# An antibody interface with a pyridoxamine 5'-phosphate oxidase family protein

The target is a pyridoxamine 5'-phosphate oxidase family protein from a Thermoleophilaceae bacterium.

Target sequence: MAAANLAELPGWARELLERSPVGHLSYLDDRGRPRVLPVTFAVVGEDLWTAIDQKPKRKPADKIARVRYLRRRPQAALCVDHYEDDWSRLAWVQVMASVEVSEAAGGEGSSGLEALRAKYGHYVDDPPDGPFLSLRPERVLCWRASED

Starting antibody Fv: VH: DVQLQESGPSLVKPSQTLSLTCSVTGDYGGNDEWSWIRKFPGNRLEYMGYVSYDGKTGYNPSLKSRISITRDTSKNQYYLDLNSVTTEDTATYYCANLNHGYWGQGTLVTVSA VL: DIVLTQSPATLSVTPGNSVSLSCRASQSIKGALHWYQQKSHESPRLLIKATSILQSGIPSRFSGSGSGTDFTLSINSVETEDFGMYFCQQFFTSLKTFGGGTKLEIK

Co-folded model of the target and the binder:
Amino acid sequence: MAAANLAELPGWARELLERSPVGHLSYLDDRGRPRVLPVTFAVVGEDLWTAIDQKPKRKPADKIARVRYLRRRPQAALCVDHYEDDWSRLAWVQVMASVEVSEAAGGEGSSGLEALRAKYGHYVDDPPDGPFLSLRPERVLCWRASED
Amino acid sequence: DVQLQESGPSLVKPSQTLSLTCSVTGDYGGNDEWSWIRKFPGNRLEYMGYVSYDGKTGYNPSLKSRISITRDTSKNQYYLDLNSVTTEDTATYYCANLNHGYWGQGTLVTVSA
Amino acid sequence: DIVLTQSPATLSVTPGNSVSLSCRASQSIKGALHWYQQKSHESPRLLIKATSILQSGIPSRFSGSGSGTDFTLSINSVETEDFGMYFCQQFFTSLKTFGGGTKLEIK
Repeated sequence: MAAANLAELPGWARELLERSPVGHLSYLDDRGRPRVLPVTFAVVGEDLWTAIDQKPKRKPADKIARVRYLRRRPQAALCVDHYEDDWSRLAWVQVMASVEVSEAAGGEGSSGLEALRAKYGHYVDDPPDGPFLSLRPERVLCWRASED
Repeated sequence: DVQLQESGPSLVKPSQTLSLTCSVTGDYGGNDEWSWIRKFPGNRLEYMGYVSYDGKTGYNPSLKSRISITRDTSKNQYYLDLNSVTTEDTATYYCANLNHGYWGQGTLVTVSA
Repeated sequence: DIVLTQSPATLSVTPGNSVSLSCRASQSIKGALHWYQQKSHESPRLLIKATSILQSGIPSRFSGSGSGTDFTLSINSVETEDFGMYFCQQFFTSLKTFGGGTKLEIK
């Protein structure tokens, strides 16, 4: 199934995005080569938010490079899936999005940061300091084996 | 889909321990945090405490000397023990995952001689 | 220890009118506030996440606003199914707290 935004998704696909703890974010580096990594993310209305979380990578240079790549080529995809050995229960959602890079929320009440803190208990006491990526969906694909 | 169900006695005598079980189906695993909340007569909600995926707990200071929240990850069950109950502990008890807004249906526990 | 104070305690309204419910925190909680509805004999239902994020399946007549210490749940053109209890809940700290609730009842 294909949709233009999150609001057009079936309930099961929206639920997969809301509940899944990990998504796989892909984008192009400055040479046009694909990169993909696991990220935490949260749904905020019709957008998806993720932080450039430093836990597995603590080098400032990695954050700077990723910000540079996404500012130059502000397109990304996020894939969220459910896998189990009973293949009749497989599902995935793929979000193709334009990206905006936001610095750490300088003010109180940032919807993205608070949504991440609401979803991930680790972020309550140790919030990500940014920068953040706001993903605006342009095309969303989803599939579930039970509907095949 | 995650479902939560509370179980345990509906009547407990004063000075005894109230023990409740939350059974979770549709298992997420991972980073979930499970909470106990109660609703008093008069519709006031009180957060009692939580247990996280790594076994860390936190308790409402007003209950700290009397409360224990534990888990059995192999059964996907979460337990509330509240010691030395009085009639003021009469309430509807809920388990919940507040990160995702999932609540059990609640179980009324009456503390009466 | 974050105390949430909801006001008014009871709000009587004729269906079709609009209302605002207040939640005040004893210290800044930035935007870390949820709103719940609870009808008689039901479990609480999450309406608004993180101050202003309307949850899927919740009517658009509900909205949330505020930051810091002062938060508002607004209901435009109240419908008969909206009557019940409304609670705010902070998640600024790992140990959560609830407000005392506002009862929305028919006038």

All structures and binding effects described here are computed predictions, not measurements.

## The first CDR loops and light-chain position 91

Trial 1 combines two swaps, heavy-chain Y28V and light-chain F91I (numbering is sequential along each chain). Tyr28, in CDR-H1, has no steady contact with the target, while Phe91, in CDR-L3, rests against Arg117 and Ala118 on a target helix. Predicted affinity falls sharply, and the starting design remains the incumbent, the best design so far. The variant has no reliable placement on the target. Losing the ring that lies on the helix is a plausible cause, but this trial cannot separate the two swaps.

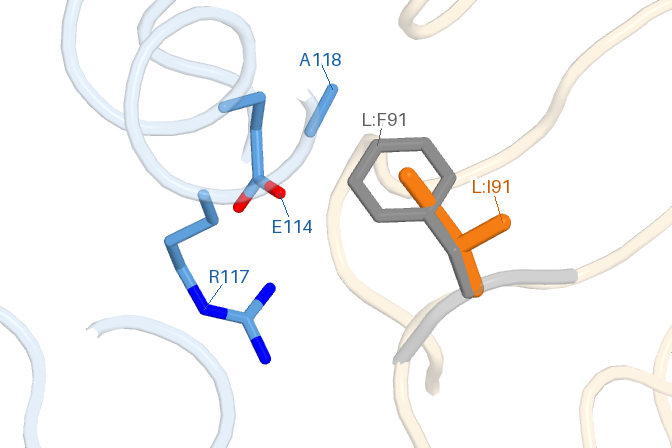
Light-chain F91I laid onto the earlier design's pose, with the old side chain in gray, the new one in orange and target Glu114, Arg117 and Ala118 in blue. Dashes in these pictures mark polar contacts in a single prediction; the discussion ignores those that don't recur across predictions.

Trial 2 makes light-chain G31S in CDR-L1, where the glycine just grazes target Glu114. The modelled interface deteriorates severely, and the swap is dropped. No dependable complex emerges. There may be too little room for a side chain here, or the loop may need a backbone conformation that favors glycine.

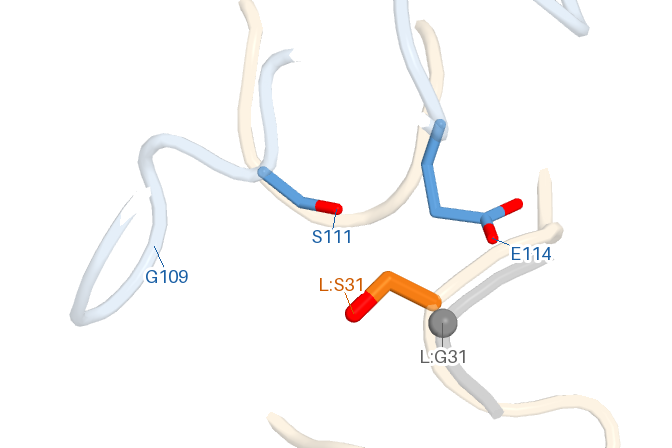
Light-chain G31S with target Gly109, Ser111 and Glu114.

Trial 3 pairs heavy-chain D27Q and Y28F, at CDR-H1 positions that make no lasting target contact. Predicted affinity rises, and both swaps enter the incumbent. Gln27 makes a backbone hydrogen bond to target Arg19 and lies against target His82, while Phe28 only brushes Arg19. Elsewhere, light-chain Phe91 gains contact with target Glu114, and heavy-chain Tyr102 loses its hydrogen bond to Arg19. Engaging CDR-H1 probably supplies the gain, though neither swap can be credited alone.

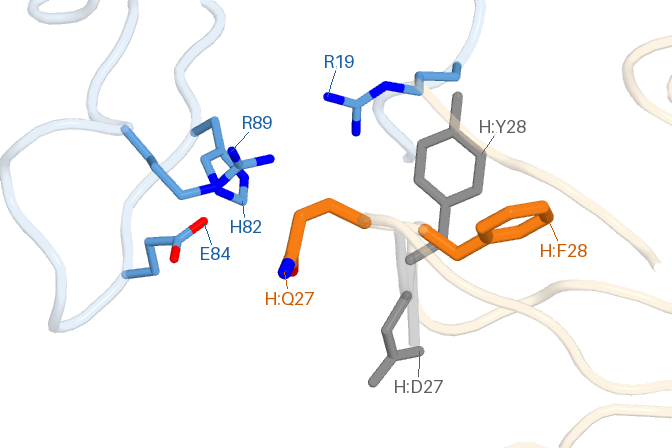
Heavy-chain D27Q and Y28F, with the old binder laid onto the new pose, beside target Arg19, His82, Glu84 and Arg89.

## The light chain along the target helix

Trial 4 makes light-chain F92G. Phe92 hydrogen-bonds to target Arg117 through its backbone. The swap is expected to help, and it is carried forward. Gly92 keeps that bond, although neighbouring Phe91 gives up its contact with target Glu114. A backbone bond needs no ring, which may explain why glycine is tolerated, but the contacts do not explain the improvement.

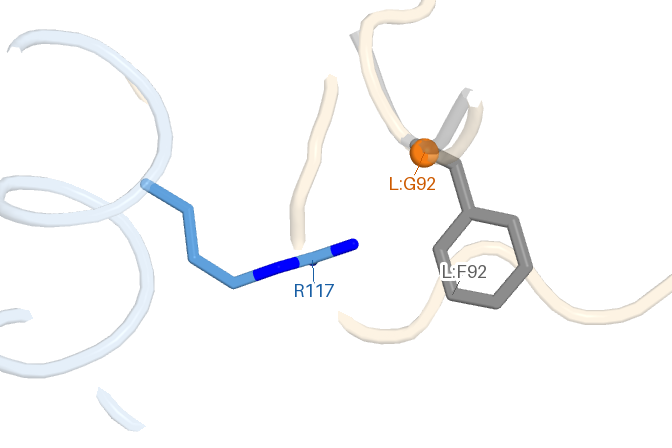
Light-chain F92G beside target Arg117.

Trial 5 joins light-chain K30H and A50Y. In the incumbent, Lys30 leans on target Glu108, and Ala50, in CDR-L2, sits against target Glu114. Predicted affinity falls steeply, so neither swap is kept. The variant cannot be placed with confidence. Tyrosine may be too bulky for the space alanine fills, or histidine may give up a useful attraction between lysine and glutamate.

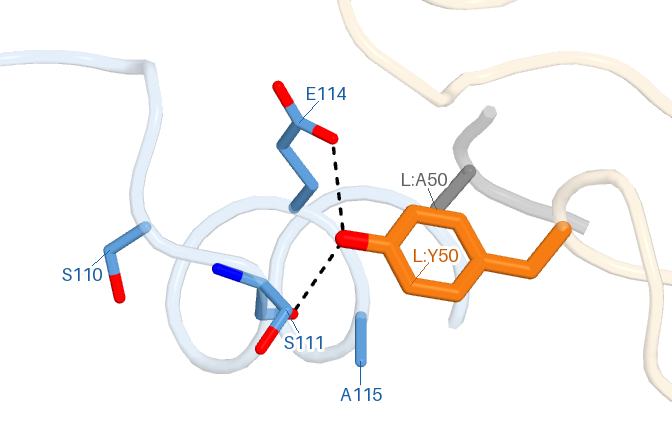
Light-chain A50Y with target Ser110, Ser111, Glu114 and Ala115.

Trial 6 makes light-chain F91R, replacing the ring that covers target Arg117 and Ala118. This is expected to hurt badly, and the incumbent stands. No convincing bound arrangement is found. The loss of aromatic packing is a likely reason, perhaps made worse by a positive charge beside Arg117.

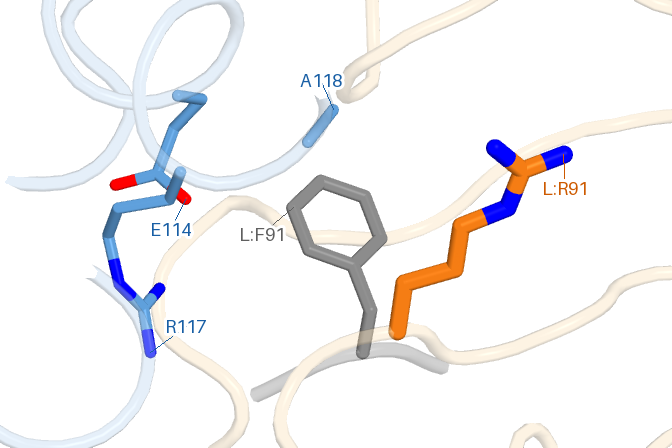
Light-chain F91R with target Glu114, Arg117 and Ala118.

Trial 7 tries light-chain F91L at the same contact with target Arg117 and Ala118. The modelled interface deteriorates greatly, and Phe91 stays. Again the binder has no trustworthy position. Leucine is nonpolar and uncharged, so hydrophobicity alone seems insufficient: the helix probably needs the broad, flat surface of the ring.

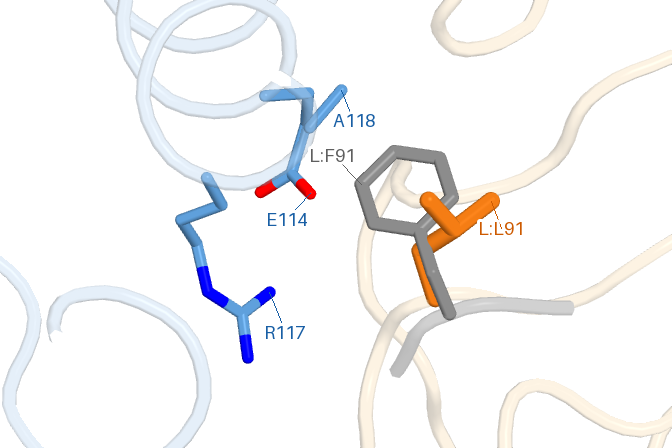
Light-chain F91L with target Glu114, Arg117 and Ala118.

## CDR-H3 and the surrounding contacts

Trial 8 makes heavy-chain N99Q in CDR-H3, where Asn99 hydrogen-bonds to the backbone of target Ala118. The modelled interface improves, and this variant becomes the incumbent. Gln99 bonds to the backbone of target Lys119 instead. Heavy-chain Asn31 now bonds to that backbone too and contacts target Pro21, while light-chain Ser67 meets target Glu108. Glutamine carries the same amide one methylene farther out, and that reach may let nearby loops settle more favorably.

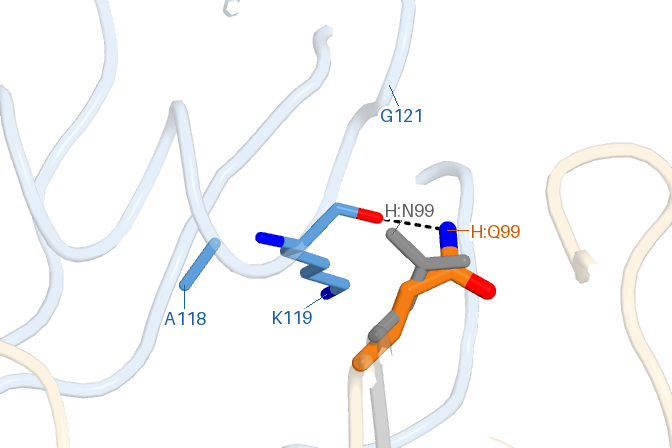
Heavy-chain N99Q with target Ala118, Lys119 and Gly121.

Trial 9 applies light-chain F91L to the updated incumbent, in which Phe91 still rests on target Arg117 and Ala118. Predicted affinity falls a long way, and the swap is discarded. With no reliable complex formed, the added heavy-chain contacts appear unable to compensate for the missing ring.

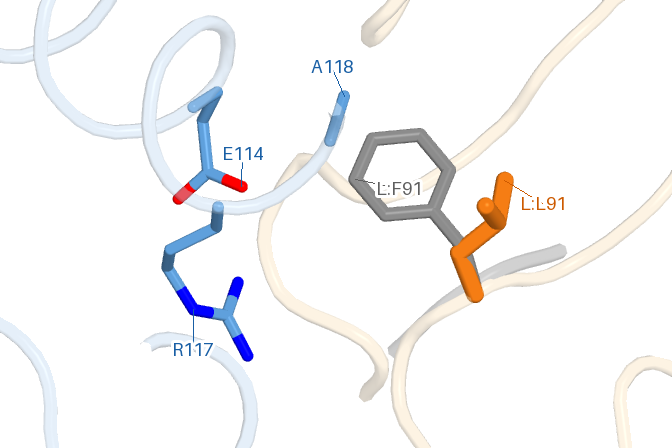
Light-chain F91L beside target Glu114, Arg117 and Ala118.

Trial 10 restores a starting residue with heavy-chain Q27D. Gln27 has a backbone hydrogen bond to target Arg19 and touches target His82. Predicted affinity is essentially unchanged, so the incumbent keeps glutamine. Asp27 retains the backbone bond, loses the His82 contact and forms a salt bridge with target Arg89, but it also approaches the like charge of target Glu84. These effects may roughly cancel. A new charge has to be judged against all of its neighbours.

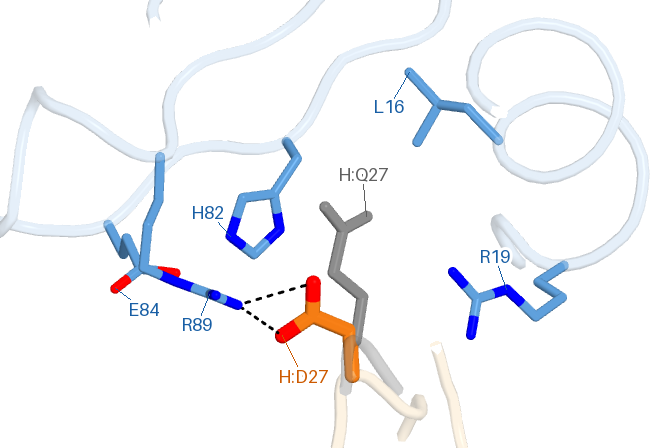
Heavy-chain Q27D with target Leu16, Arg19, His82, Glu84 and Arg89.

Trial 11 combines heavy-chain Y102F and light-chain I53V. Tyr102 lies against target Arg19 and, in this incumbent, once more hydrogen-bonds to it. Ile53, in CDR-L2, contacts Val44 on a target strand. The pair is expected to hurt and is not retained. Phe102 keeps the packing without the hydrogen bond, and Val53 still reaches Val44. Either the missing hydroxyl or the smaller nonpolar side chain could be responsible.

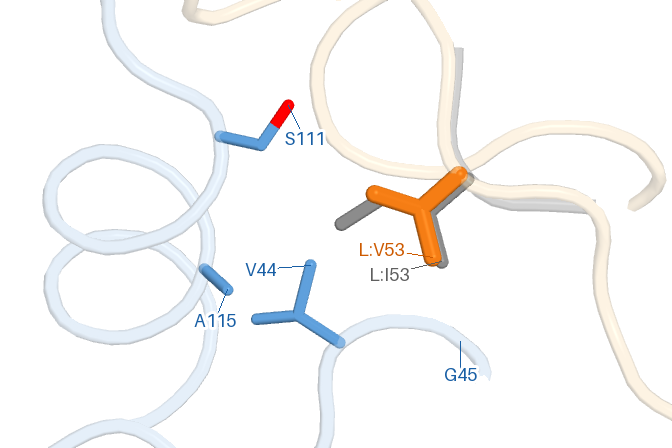
Light-chain I53V with target Val44, Gly45, Ser111 and Ala115.

Trial 12 makes heavy-chain Y102F alone, at the tyrosine that both contacts and hydrogen-bonds to target Arg19. The modelled interface holds about level, and the incumbent is unchanged. Phe102 again lies against Arg19 without bonding to it, so the hydroxyl seems dispensable. That points to light-chain I53V as the likelier cost in trial 11, perhaps because valine fills the space beside target Val44 less completely.

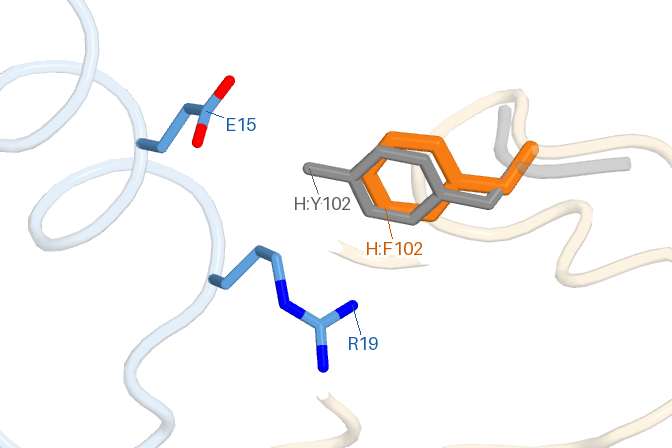
Heavy-chain Y102F with target Glu15 and Arg19.

## From target Arg19 across to Val44

Trial 13 pairs heavy-chain G29W and Y102N. Gly29 makes only glancing contact with target Pro21, while Tyr102 has its packing and hydrogen bond with target Arg19. Predicted affinity rises, and the incumbent takes both swaps.

Trp29 spreads over target Leu16, Arg19, Ser20 and Pro21. Asn102 hydrogen-bonds to Arg19, and heavy-chain Asp32 gains a salt bridge to the same arginine. In exchange, heavy-chain Gln27 loses its backbone bond to Arg19, and light-chain Ser67 leaves target Glu108. The indole plausibly buries surface that glycine leaves open, while the smaller residue at 102 may make room around the arginine. This trial does not divide the credit between them.

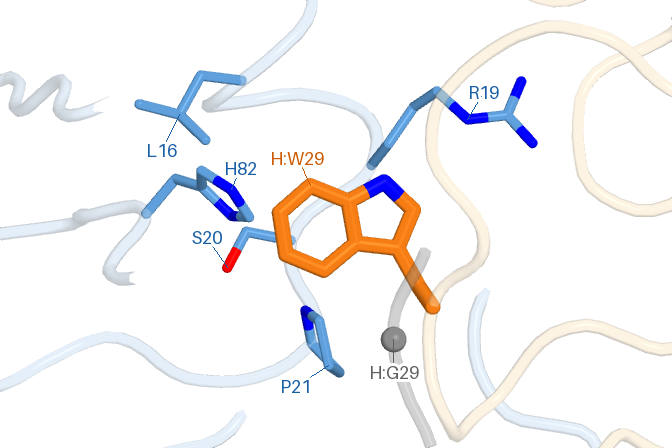
Heavy-chain G29W with target Leu16, Arg19, Ser20, Pro21 and His82.

Trial 14 makes heavy-chain N97E, at a CDR-H3 residue that scarcely reaches target Arg19. The modelled interface deteriorates, and Asn97 stays. Glu97 remains at the fringe of Arg19 and forms no salt bridge. Heavy-chain Asn102 loses its bond to that arginine, while heavy-chain His100 gains one to the backbone of target Glu18. The added carboxylate may disturb the polar network without finding a partner of its own.

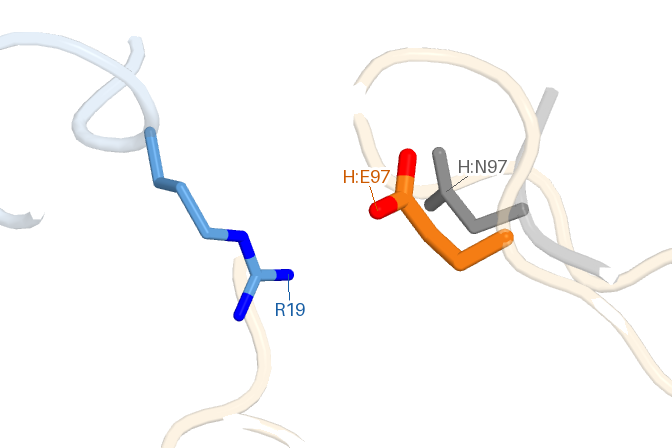
Heavy-chain N97E beside target Arg19.

Trial 15 makes light-chain F91A, leaving a methyl group where the ring meets target Arg117 and Ala118. The fall in predicted affinity is large, and the incumbent stands. No credible placement results. Small, aliphatic and charged replacements have all fared similarly, which suggests that their shared defect is the absence of the ring.

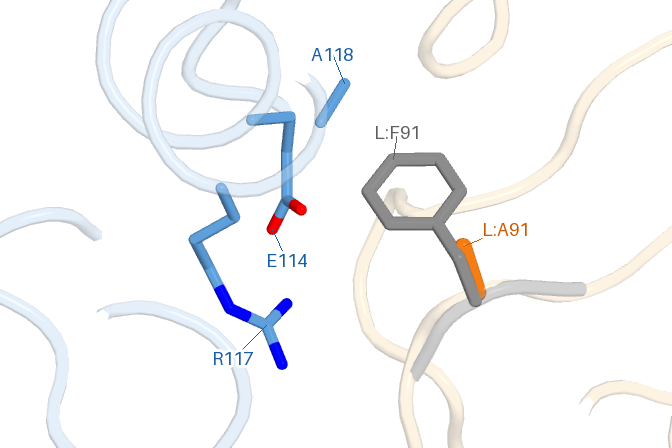
Light-chain F91A laid onto the earlier design's pose, with target Glu114, Arg117 and Ala118.

Trial 16 combines heavy-chain E33F and light-chain I53T. Glu33 skims target Gly121, and Ile53 sits against target Val44. Together the swaps are expected to hurt greatly, and both are dropped. Neither new residue holds a steady target contact. Light-chain Lys49 also loses its salt bridge to target Glu18 and its contact with target Ala118, although light-chain Ser94 gains a hydrogen bond to target Asp125. A smaller, more polar residue probably suits Val44 poorly, consistent with trial 11, but the bulky Phe33 may contribute as well.

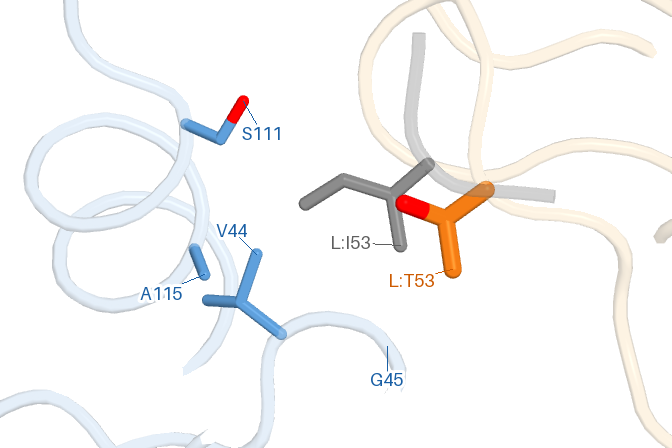
Light-chain I53T with target Val44, Gly45, Ser111 and Ala115.

Trial 17 makes heavy-chain W29L, replacing the indole that spans target Leu16, Arg19, Ser20 and Pro21. The modelled interface deteriorates sharply, and Trp29 is retained. Leu29 has no stable contact with the target, and heavy-chain Asn31 loses both its contact with Pro21 and its bond to the backbone of target Lys119. New light-chain contacts with target Glu108 and Ala115 do not compensate. Tryptophan therefore appears to cover a patch that leucine cannot, and may also hold the rest of CDR-H1 in place.

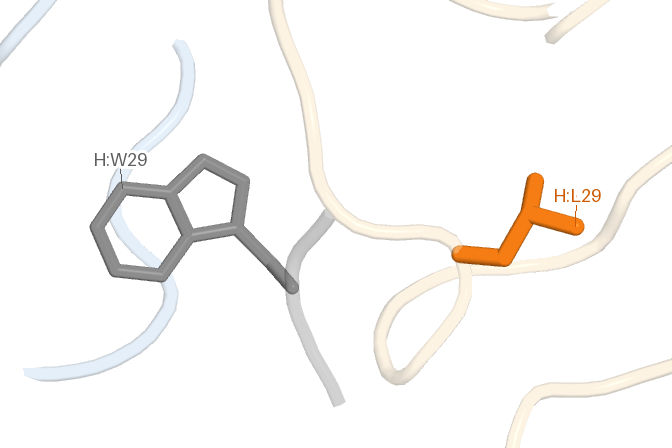
Heavy-chain W29L, with the old binder laid onto the new pose.

## The whole interface

The best design overall is the incumbent from trial 13. It carries heavy-chain D27Q, Y28F, G29W, N99Q and Y102N, together with light-chain F92G. Its predicted affinity is far above that of the starting design, and its interface is modelled with confidence.

Final design: VH: DVQLQESGPSLVKPSQTLSLTCSVTGQFWGNDEWSWIRKFPGNRLEYMGYVSYDGKTGYNPSLKSRISITRDTSKNQYYLDLNSVTTEDTATYYCANLQHGNWGQGTLVTVSA VL: DIVLTQSPATLSVTPGNSVSLSCRASQSIKGALHWYQQKSHESPRLLIKATSILQSGIPSRFSGSGSGTDFTLSINSVETEDFGMYFCQQFGTSLKTFGGGTKLEIK

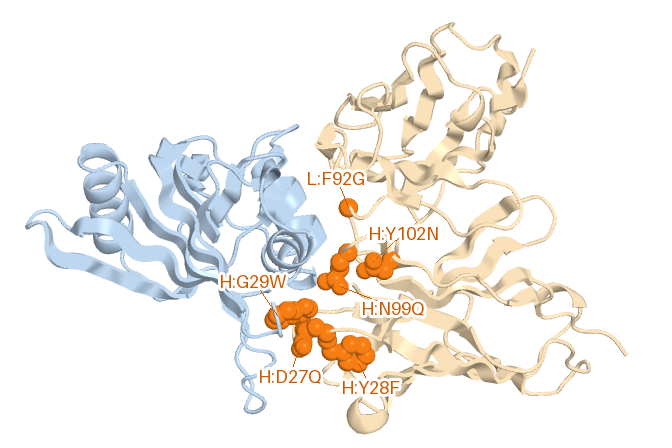
The whole final complex, with the target in pale blue, the binder in pale orange and the side chains that differ from the start as orange spheres.

The predictions favor an aromatic anchor on each chain: light-chain Phe91 against target Arg117 and Ala118, and heavy-chain Trp29 across target Leu16, Arg19, Ser20 and Pro21. Leucine substitutes for neither.

Around these anchors, they favor well-placed polar groups. Target Arg19 takes a salt bridge from heavy-chain Asp32 and a hydrogen bond from heavy-chain Asn102, with heavy-chain Val2 and His100 lying against it. The backbone of target Lys119 pairs with amides at heavy-chain positions 31 and 99, with glutamine preferred to asparagine at 99. On the light chain, the favored design keeps Lys49 opposite target Glu18, a full-sized nonpolar Ile53 on target Val44, and small Gly31 and Ala50 near target Glu114. Light-chain position 92 bonds through its backbone and does better as glycine than as phenylalanine, while heavy-chain position 27 accepts glutamine or aspartate where tested.

The predictions argue against removing either anchor ring, putting serine at light-chain position 31 or adding glutamate at heavy-chain position 97. Less certainly, because the evidence comes from paired swaps, they also discourage enlarging light-chain Ala50 and making light-chain Ile53 smaller or more polar.